# Side-chain replacements in a minibinder against an endonuclease

The site on this endonuclease posed a mixed chemical problem. Its strands displayed valine, tyrosine and methionine side chains, while the neighboring loops carried charged and polar groups. A binder covering such a surface has to bury nonpolar atoms while offering partners to any polar groups it takes out of water.

Target sequence: MDNEPKDKRNIGRNQIVSNAGLYYVCYELSKRGWNSLPTTRNARGIDIVIYNRDGTKMHTIQVKALTSDKSPAPFGSTLDNLIAEYIIVVNNVLDAPNLYIVDTETAKELIHKGEKDGRKSYWFQFKDYKKFKDNWSVLGES

Starting minibinder, 79 residues: SYKDIDLSKLSKKEQQKLMKKGLKDAKEIARKYRKKHGKNDPIYKVTMKIIRTMRQILKLGDGYAFFQFFFYLVKVANN

Predicted structure:
């Protein structure tokens, strides 16, 4: 994530956004009967492990937290570290958050590949993820 | 044991060696679980999913995430 040194408030803002998204997703998962285990801050590609009460189901989740309504979720210059089973996009995260839950294989079919000066970037655009709003059932029963 | 190791004190090479050892141990835990409970046991299937995830994390070189999943595997196998 971005670590601009010119404005100390901005250095911490991306972490605030990421943490807000992570904890909000955990809250919503807990309401739905999932135990959640956030990974360490250096865990690439997996932000949460969830499991049901008796431990017979387990899923891995990557969270993408966004401050704006309708903005794309960035996935960087490669999808190689997109190894989680599911993606949850959280937009409006500091205000009235919305959650969009999608399996990673479906998301990979929809993720837009951009290219500028030979440099690739991958984006999950709002027009493509909006239909997964509140799609909690894709995780199955807790 | 792995929980006593400070990964911040290890080089990338040392972490990779430790992760490969951890993966071997994880497979043995799952193998023992399968022998006792059968290959169709849903908890056994979770242990194999955890191991597959650990293998992916090893390729990415993330020792902290790798051992977080290792400890989760141990918890799952012991109930």
């Amino acid at each position: 994530m971005d670590n601009e040194p010119k404005d100390k408030r901005n250095i911490g803002r991306n972490q605030i956004v990421s943490n807000a998204g992570l904890y909000y997703v955990c809250y919503e998962l807990s309401k739905r009967g999932w135990n959640s285990l956030p990974t360490t801050r250096n865990a690439r590609g997996i932000d949460i492990v969830i499991y049901n009460r008796d431990g017979t189901k387990m899923h891995t989740i990557q969270v993408k937290a966004l401050t704006s309504d309708k903005s794309p979720a960035p996935f960087g210059s490669t999808l190689d570290n997109l190894i989680a089973e599911y993606i949850i996009v959280v937009n409006n995260v500091l205000d009235a958050p919305n959650l969009y839950i999608v399996d990673t294989e479906t998301a990979k079919e929809l993720i837009h590949k951009g290219e500028k000066d030979g440099r690739k970037s991958y984006w999950f655009q709002f027009k493509d993820y909006k239909k997964f709003k509140d799609n909690w059932s894709v995780l199955g029963e807790s | 044991s792995y929980k006593d190791i400070d990964l911040s004190k290890l080089s990338k090479k040392e972490q990779q060696k430790l992760m490969k050892k951890g993966l071997k141990d994880a497979k043995e835990i799952a193998r023992k679980y399968r022998k006792k409970h059968g290959k169709n046991d849903p908890i056994y299937k979770v242990t194999m999913k955890i191991i597959r995830t650990m293998r992916q994390i090893l390729k990415l070189g993330d020792g902290y995430a790798f051992f977080q999943f290792f400890f989760y595997l141990v918890k799952v196998a012991n109930n």

All structures here were computed, and every gain, loss or lack of change is likewise an estimate rather than a measurement.

The binder faced the site with its second and third helices and the loop between them. Each variant was compared with its parent sequence, the best design up to that point.

## K49L

The K49L replacement made the modelled interaction much weaker. Binder Lys49, in the second helix, had rested against target Met58, hydrogen-bonded to its backbone and formed a salt bridge with target Glu85. The variant could not be placed reliably. Leucine's side chain can make neither polar interaction, which probably explained the loss.

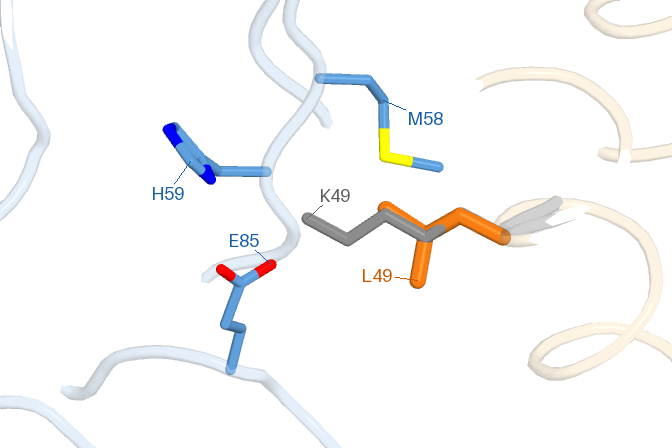
K49L overlaid on the parent's pose, with the old side chain gray, the new one orange, and target Met58, His59 and Glu85 blue. Each close-up shows one of several predicted models, with close polar atoms joined by dashes; the text counts only contacts that most of the models share.

## I57A and F69E

With I57A and F69E together, the modelled interaction weakened sharply. Binder Ile57 had only grazed target Ile83, whereas Phe69, in the third helix, had covered target Ile46, Val49 and Thr60. No dependable complex emerged. A carboxylate on that largely nonpolar patch was a likely cause, although neither replacement was tested alone.

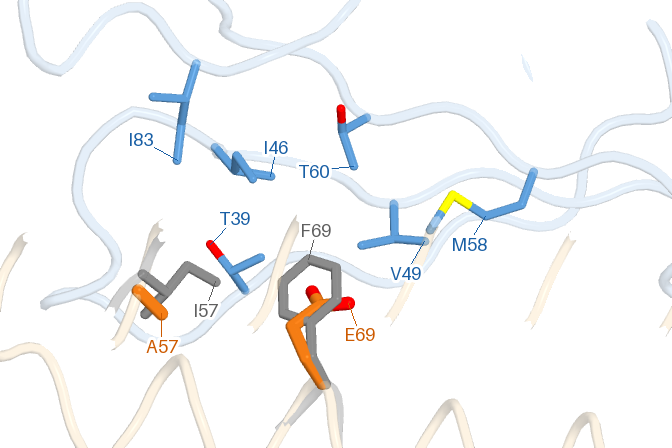
F69E and I57A overlaid on the parent's pose, near target Ile46, Val49, Thr60 and Ile83.

## V46M

V46M weakened the modelled interaction. Binder Val46, in the second helix, had nestled against target Thr56, Lys57 and Met58, and with methionine the binder's position became uncertain. Both side chains are nonpolar, so the greater length or flexibility of methionine may have been the difficulty.

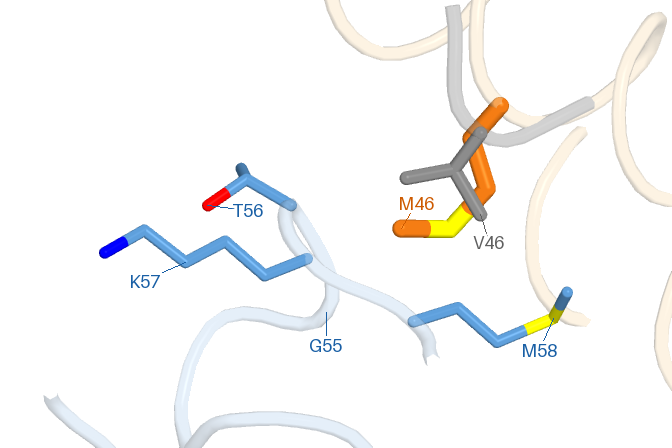
V46M beside target Gly55, Thr56, Lys57 and Met58.

## P42H

The modelled interaction got weaker with P42H. Binder Pro42 had touched target Thr56, and the variant had no trustworthy placement. Proline's compact ring restricts the backbone, so histidine may have altered both the local fit and the shape of the second helix.

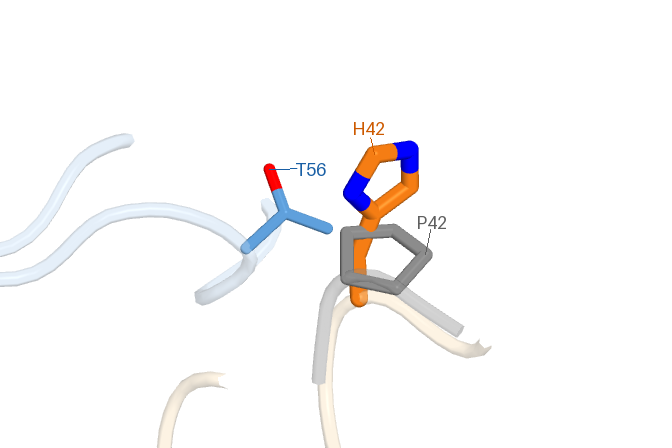
P42H beside target Thr56.

## L60V and F69W

Combining L60V with F69W left the modelled interaction far weaker. Binder Leu60 had contacted target Asn81 and Ile83, with its backbone hydrogen-bonded to target Arg44, while binder Phe69 had lain over the patch around target Val49. The new arrangement was unresolved. Valine may have been too short or tryptophan too bulky, but their effects could not be separated.

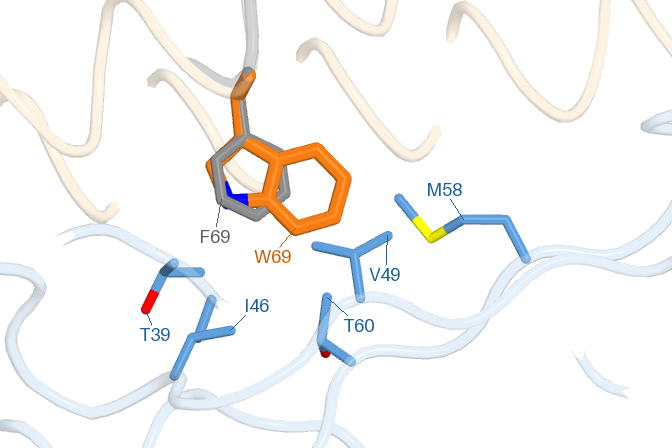
F69W overlaid on the parent's pose, among target Thr39, Ile46, Val49, Met58 and Thr60.

## V46Q

A much weaker modelled interaction followed V46Q. The fit of binder Val46 against target Thr56, Lys57 and Met58 gave way to an uncertain placement. Glutamine, like methionine, is longer than valine, and the cost of burying its polar amide could explain why it fared worse still.

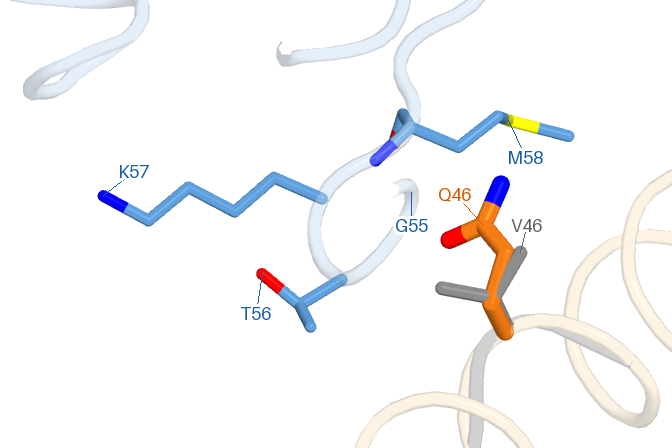
V46Q overlaid on the parent's pose, next to target Gly55 through Met58.

## K49G

K49G greatly weakened the modelled interaction. Glycine removed the binder side chain that had reached target Met58 and Glu85, and no reliable complex was obtained. Glycine also tends to destabilize helices, but the loss with helix-friendly leucine suggested a shared cause in the missing amino group.

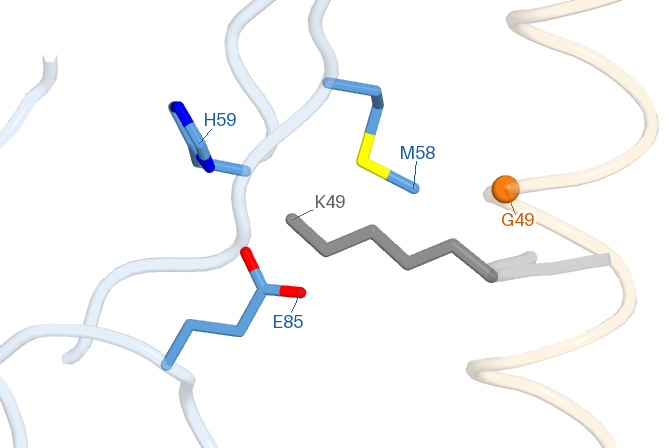
K49G with target Met58, His59 and Glu85.

## Q56K

With Q56K, the modelled interaction got stronger, and the replacement entered the parent sequence. Both glutamine and lysine at this second-helix position lay against target Ile83, so the contacts did not explain the gain. Lysine's methylene chain can cover a nonpolar neighbor while its charge stays in water.

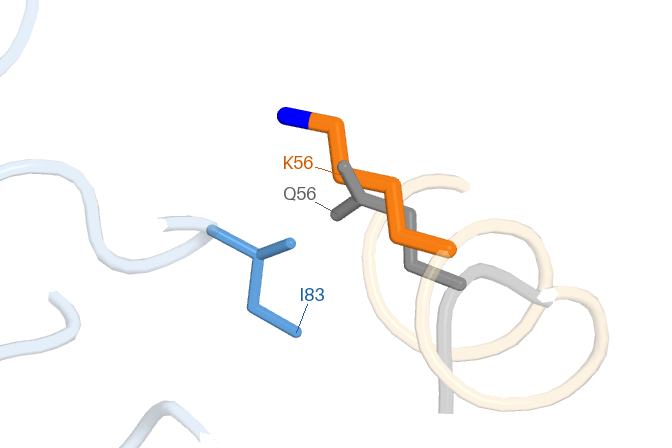
Q56K beside target Ile83.

## Y72F

Y72F left the modelled interaction about the same, and the parent sequence kept tyrosine. Binder Tyr72, in the third helix, had contacted target Val49 and Met58. Phenylalanine met both and also target Tyr51, suggesting that the ring sufficed and the hydroxyl added little.

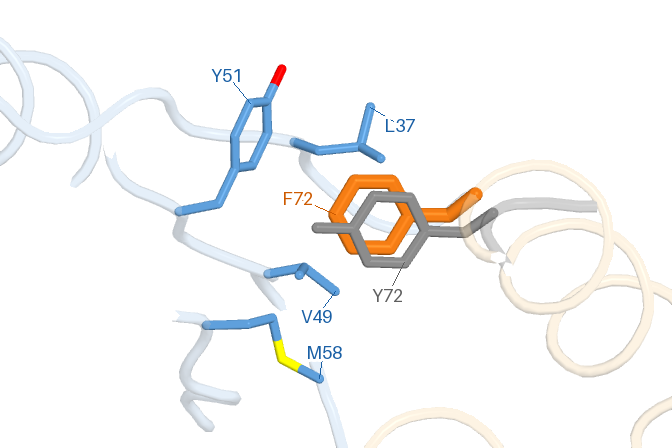
Y72F among target Leu37, Val49, Tyr51 and Met58.

## P42T and Y64E

The pair P42T and Y64E made the modelled interaction much weaker. Binder Pro42 had met target Thr56, and binder Tyr64 had leaned on target Arg41. The variant's position could not be established. Although glutamate might in principle pair with arginine, losing either ring could have been costly, and neither replacement could be singled out.

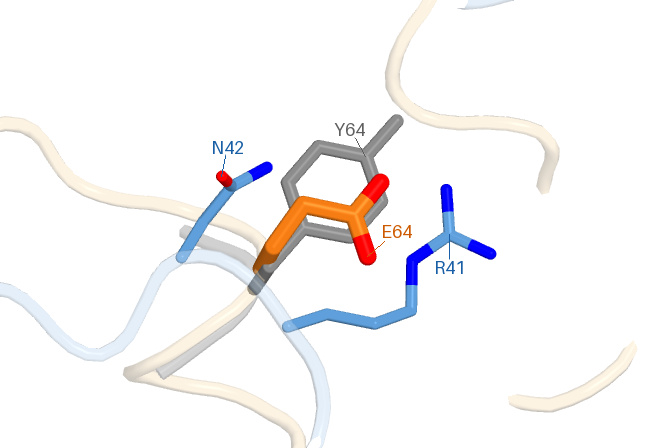
Y64E near target Arg41 and Asn42.

## F69M

The modelled interaction weakened with F69M. Binder Phe69 had spanned target Ile46, Val49 and Thr60, but methionine retained only Val49. Binder Gln68 also lost its hydrogen bond to target Thr40, although binder Tyr72 gained contact with target Tyr51. A flexible chain apparently covered this patch less well than a flat ring.

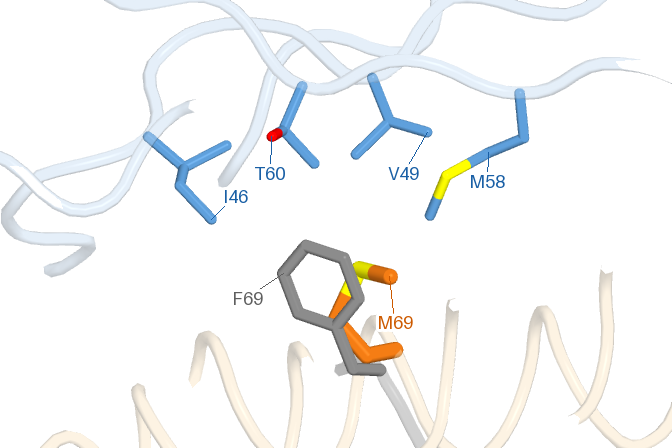
F69M with target Ile46, Val49, Met58 and Thr60.

## I50L

I50L gave a weaker modelled interaction. Leucine preserved the contact of this second-helix position with target Met58, but binder Tyr72 lost touch with that methionine, and binder Gln68 lost its hydrogen bond to target Thr40. Moving a side-chain branch seemed enough to disturb how the neighboring helix sat.

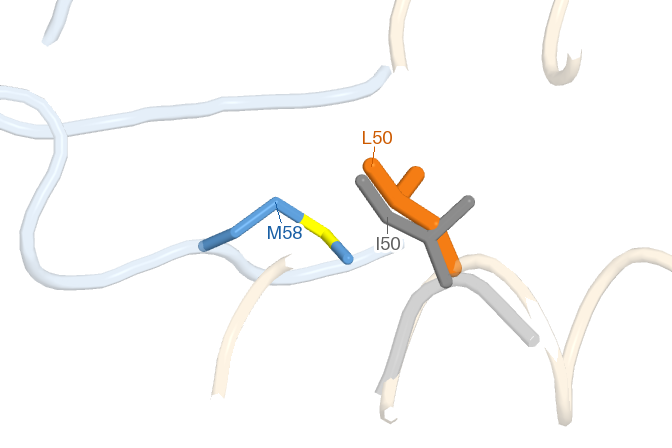
I50L beside target Met58.

## I43S

After I43S, the modelled interaction was essentially unchanged, and the replacement was not kept. Binder Ile43 had rested on target Thr56, whereas serine only brushed target Asp54, Gly55 and Thr56. The isoleucine's contact with this polar loop therefore appeared dispensable.

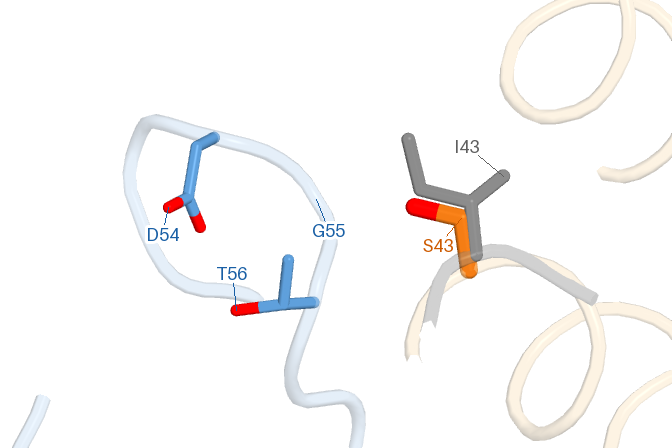
I43S near target Asp54, Gly55 and Thr56.

## I50K

I50K weakened the modelled interaction by a wide margin. Binder Ile50 had lain against target Met58, and the lysine variant yielded no credible placement. Bringing a charge into this nonpolar contact was probably more disruptive than the change of shape that leucine had introduced.

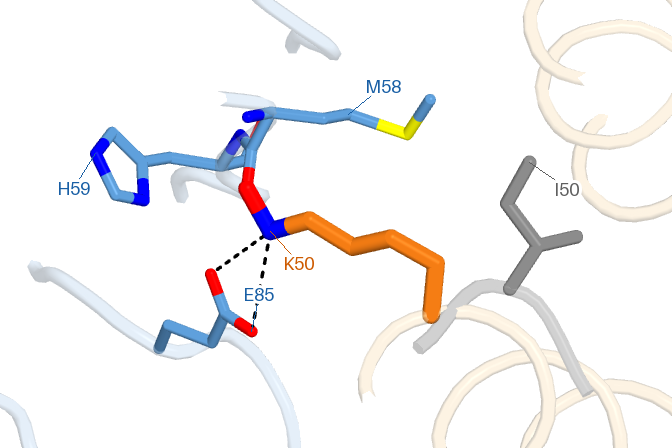
I50K with target Met58, His59 and Glu85.

## A65L

A65L strengthened the modelled interaction and joined Q56K in the parent sequence. Binder Ala65, in the third helix, had reached only target Ala43, while leucine extended to target Thr39 as well. The added burial apparently outweighed the loss of a hydrogen bond between binder Asp62 and the backbone of target Arg44.

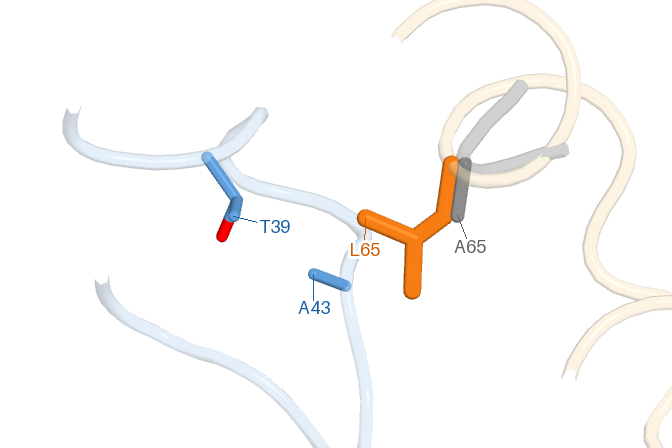
A65L beside target Thr39 and Ala43.

## T53L

The modelled interaction became much weaker with T53L. Binder Thr53, in the second helix, had lightly touched target Ile46. Leucine skimmed target Ile46, Met58, Thr60 and Ile83 without settling against any of them. Crowding was possible, but these faint contacts did not account for so large a loss.

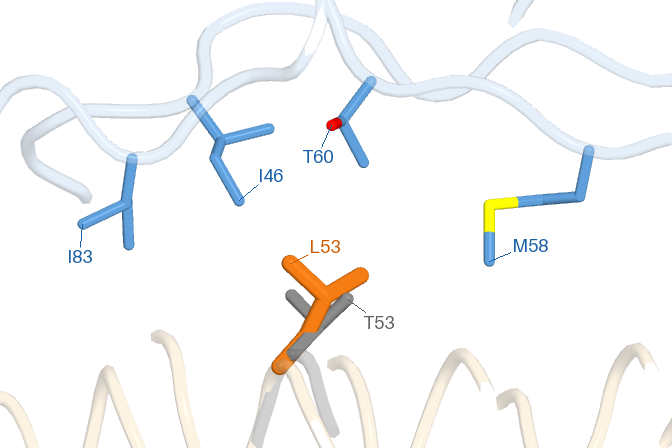
T53L among target Ile46, Met58, Thr60 and Ile83.

## V46Y and L65V

Together, V46Y and L65V produced a far weaker modelled interaction. Binder Val46 had contacted target Thr56 and Met58, and binder Leu65 had covered target Thr39 and Ala43. The variant's contacts could not be assigned. An oversized tyrosine would fit the earlier results at position 46, but the shorter side chain at 65 may also have contributed.

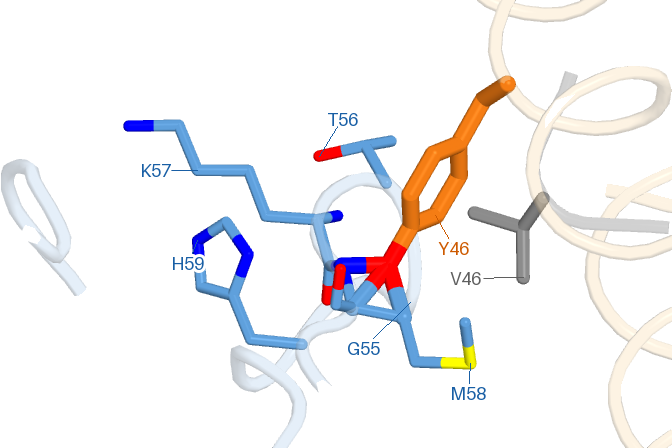
V46Y next to target Gly55 through His59.

## I43S and L65S

Pairing I43S with L65S greatly weakened the modelled interaction. Binder Ile43 had met target Gly55 and Thr56, and binder Leu65 had met target Thr39 and Ala43. With both serines, the placement was unreliable. Since I43S alone had been neutral in an earlier parent sequence, losing the leucine's nonpolar surface was the likelier cause.

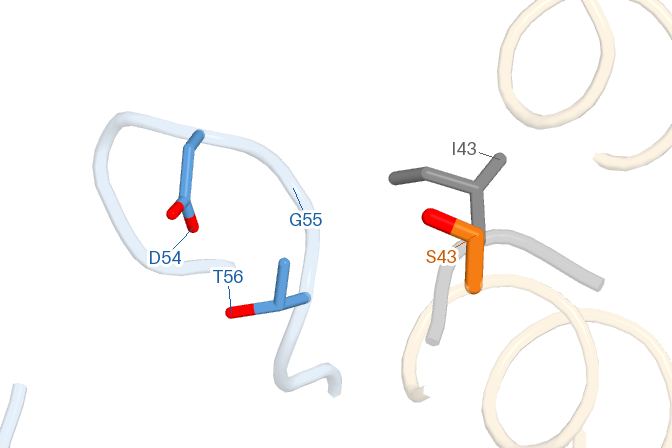
I43S with target Asp54, Gly55 and Thr56.

## I43K and Y72F

With I43K and Y72F, the modelled interaction grew stronger, and both were kept. Binder Lys43 made only glancing contact with target Asp54, Gly55 and Thr56, where isoleucine had rested on the latter two. Binder Phe72 added target Tyr51 to the Val49 and Met58 contacts, and binder Asp62 regained its hydrogen bond to the backbone of target Arg44.

Attraction between the lysine and target Asp54 may have helped. However, I43K was never tested alone and Y72F had been neutral in a different parent sequence, so the gain belonged to the pair.

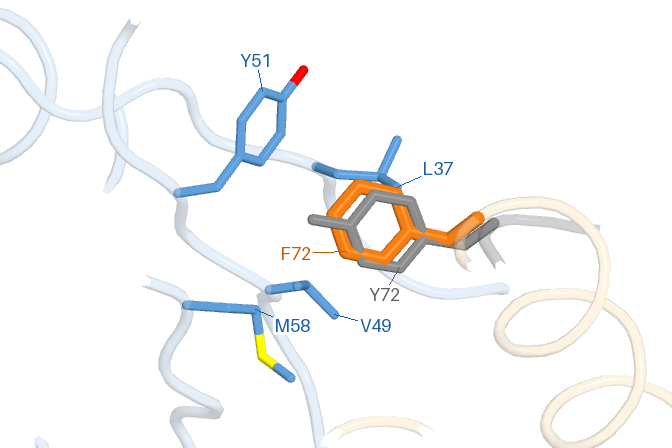
Y72F with target Leu37, Val49, Tyr51 and Met58.

## The final design and the target's preferences

The best design carried I43K, Q56K, A65L and Y72F, and its modelled interaction was much stronger than that of the start, with a confidently predicted interface.

Final sequence: SYKDIDLSKLSKKEQQKLMKKGLKDAKEIARKYRKKHGKNDPKYKVTMKIIRTMRKILKLGDGYLFFQFFFFLVKVANN

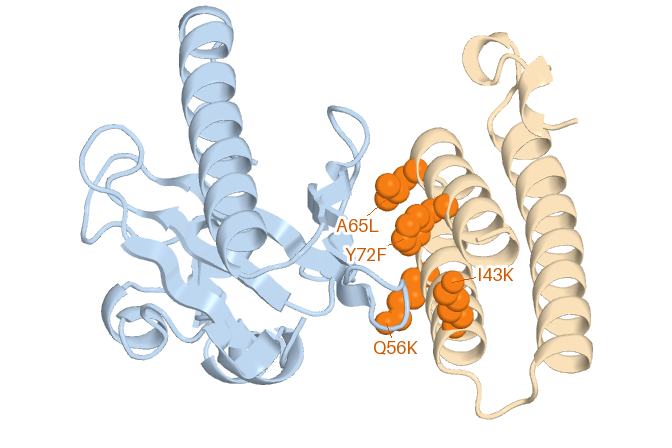
The whole final complex, with the target pale blue, the binder pale orange and the side chains that differ from the start as orange spheres.

The predictions favored closely fitted nonpolar side chains over the target's strands: compact Val46 and Ile50 against target Met58, Phe69 across target Ile46, Val49 and Thr60, and an aromatic ring at binder position 72. Along the target's loops, they favored leucine at binder position 65 and lysine at 56, with Pro42 and Leu60 retained. Binder position 43 tolerated polar side chains.

Polar anchors completed the predicted interface. Binder Lys49 engaged target Glu85, His59 and the Met58 backbone. Binder Asp62 and Gln68, which were never varied, hydrogen-bonded to the target backbone, the former at Arg44 and the latter at Pro38 and Thr40.

On the binder, the predictions disfavored removing Lys49, lengthening Val46, reshaping or charging Ile50, giving up phenylalanine at 69, and placing histidine at 42 or leucine at 53. They favored added nonpolar bulk where it could settle against the target, as it did at position 65.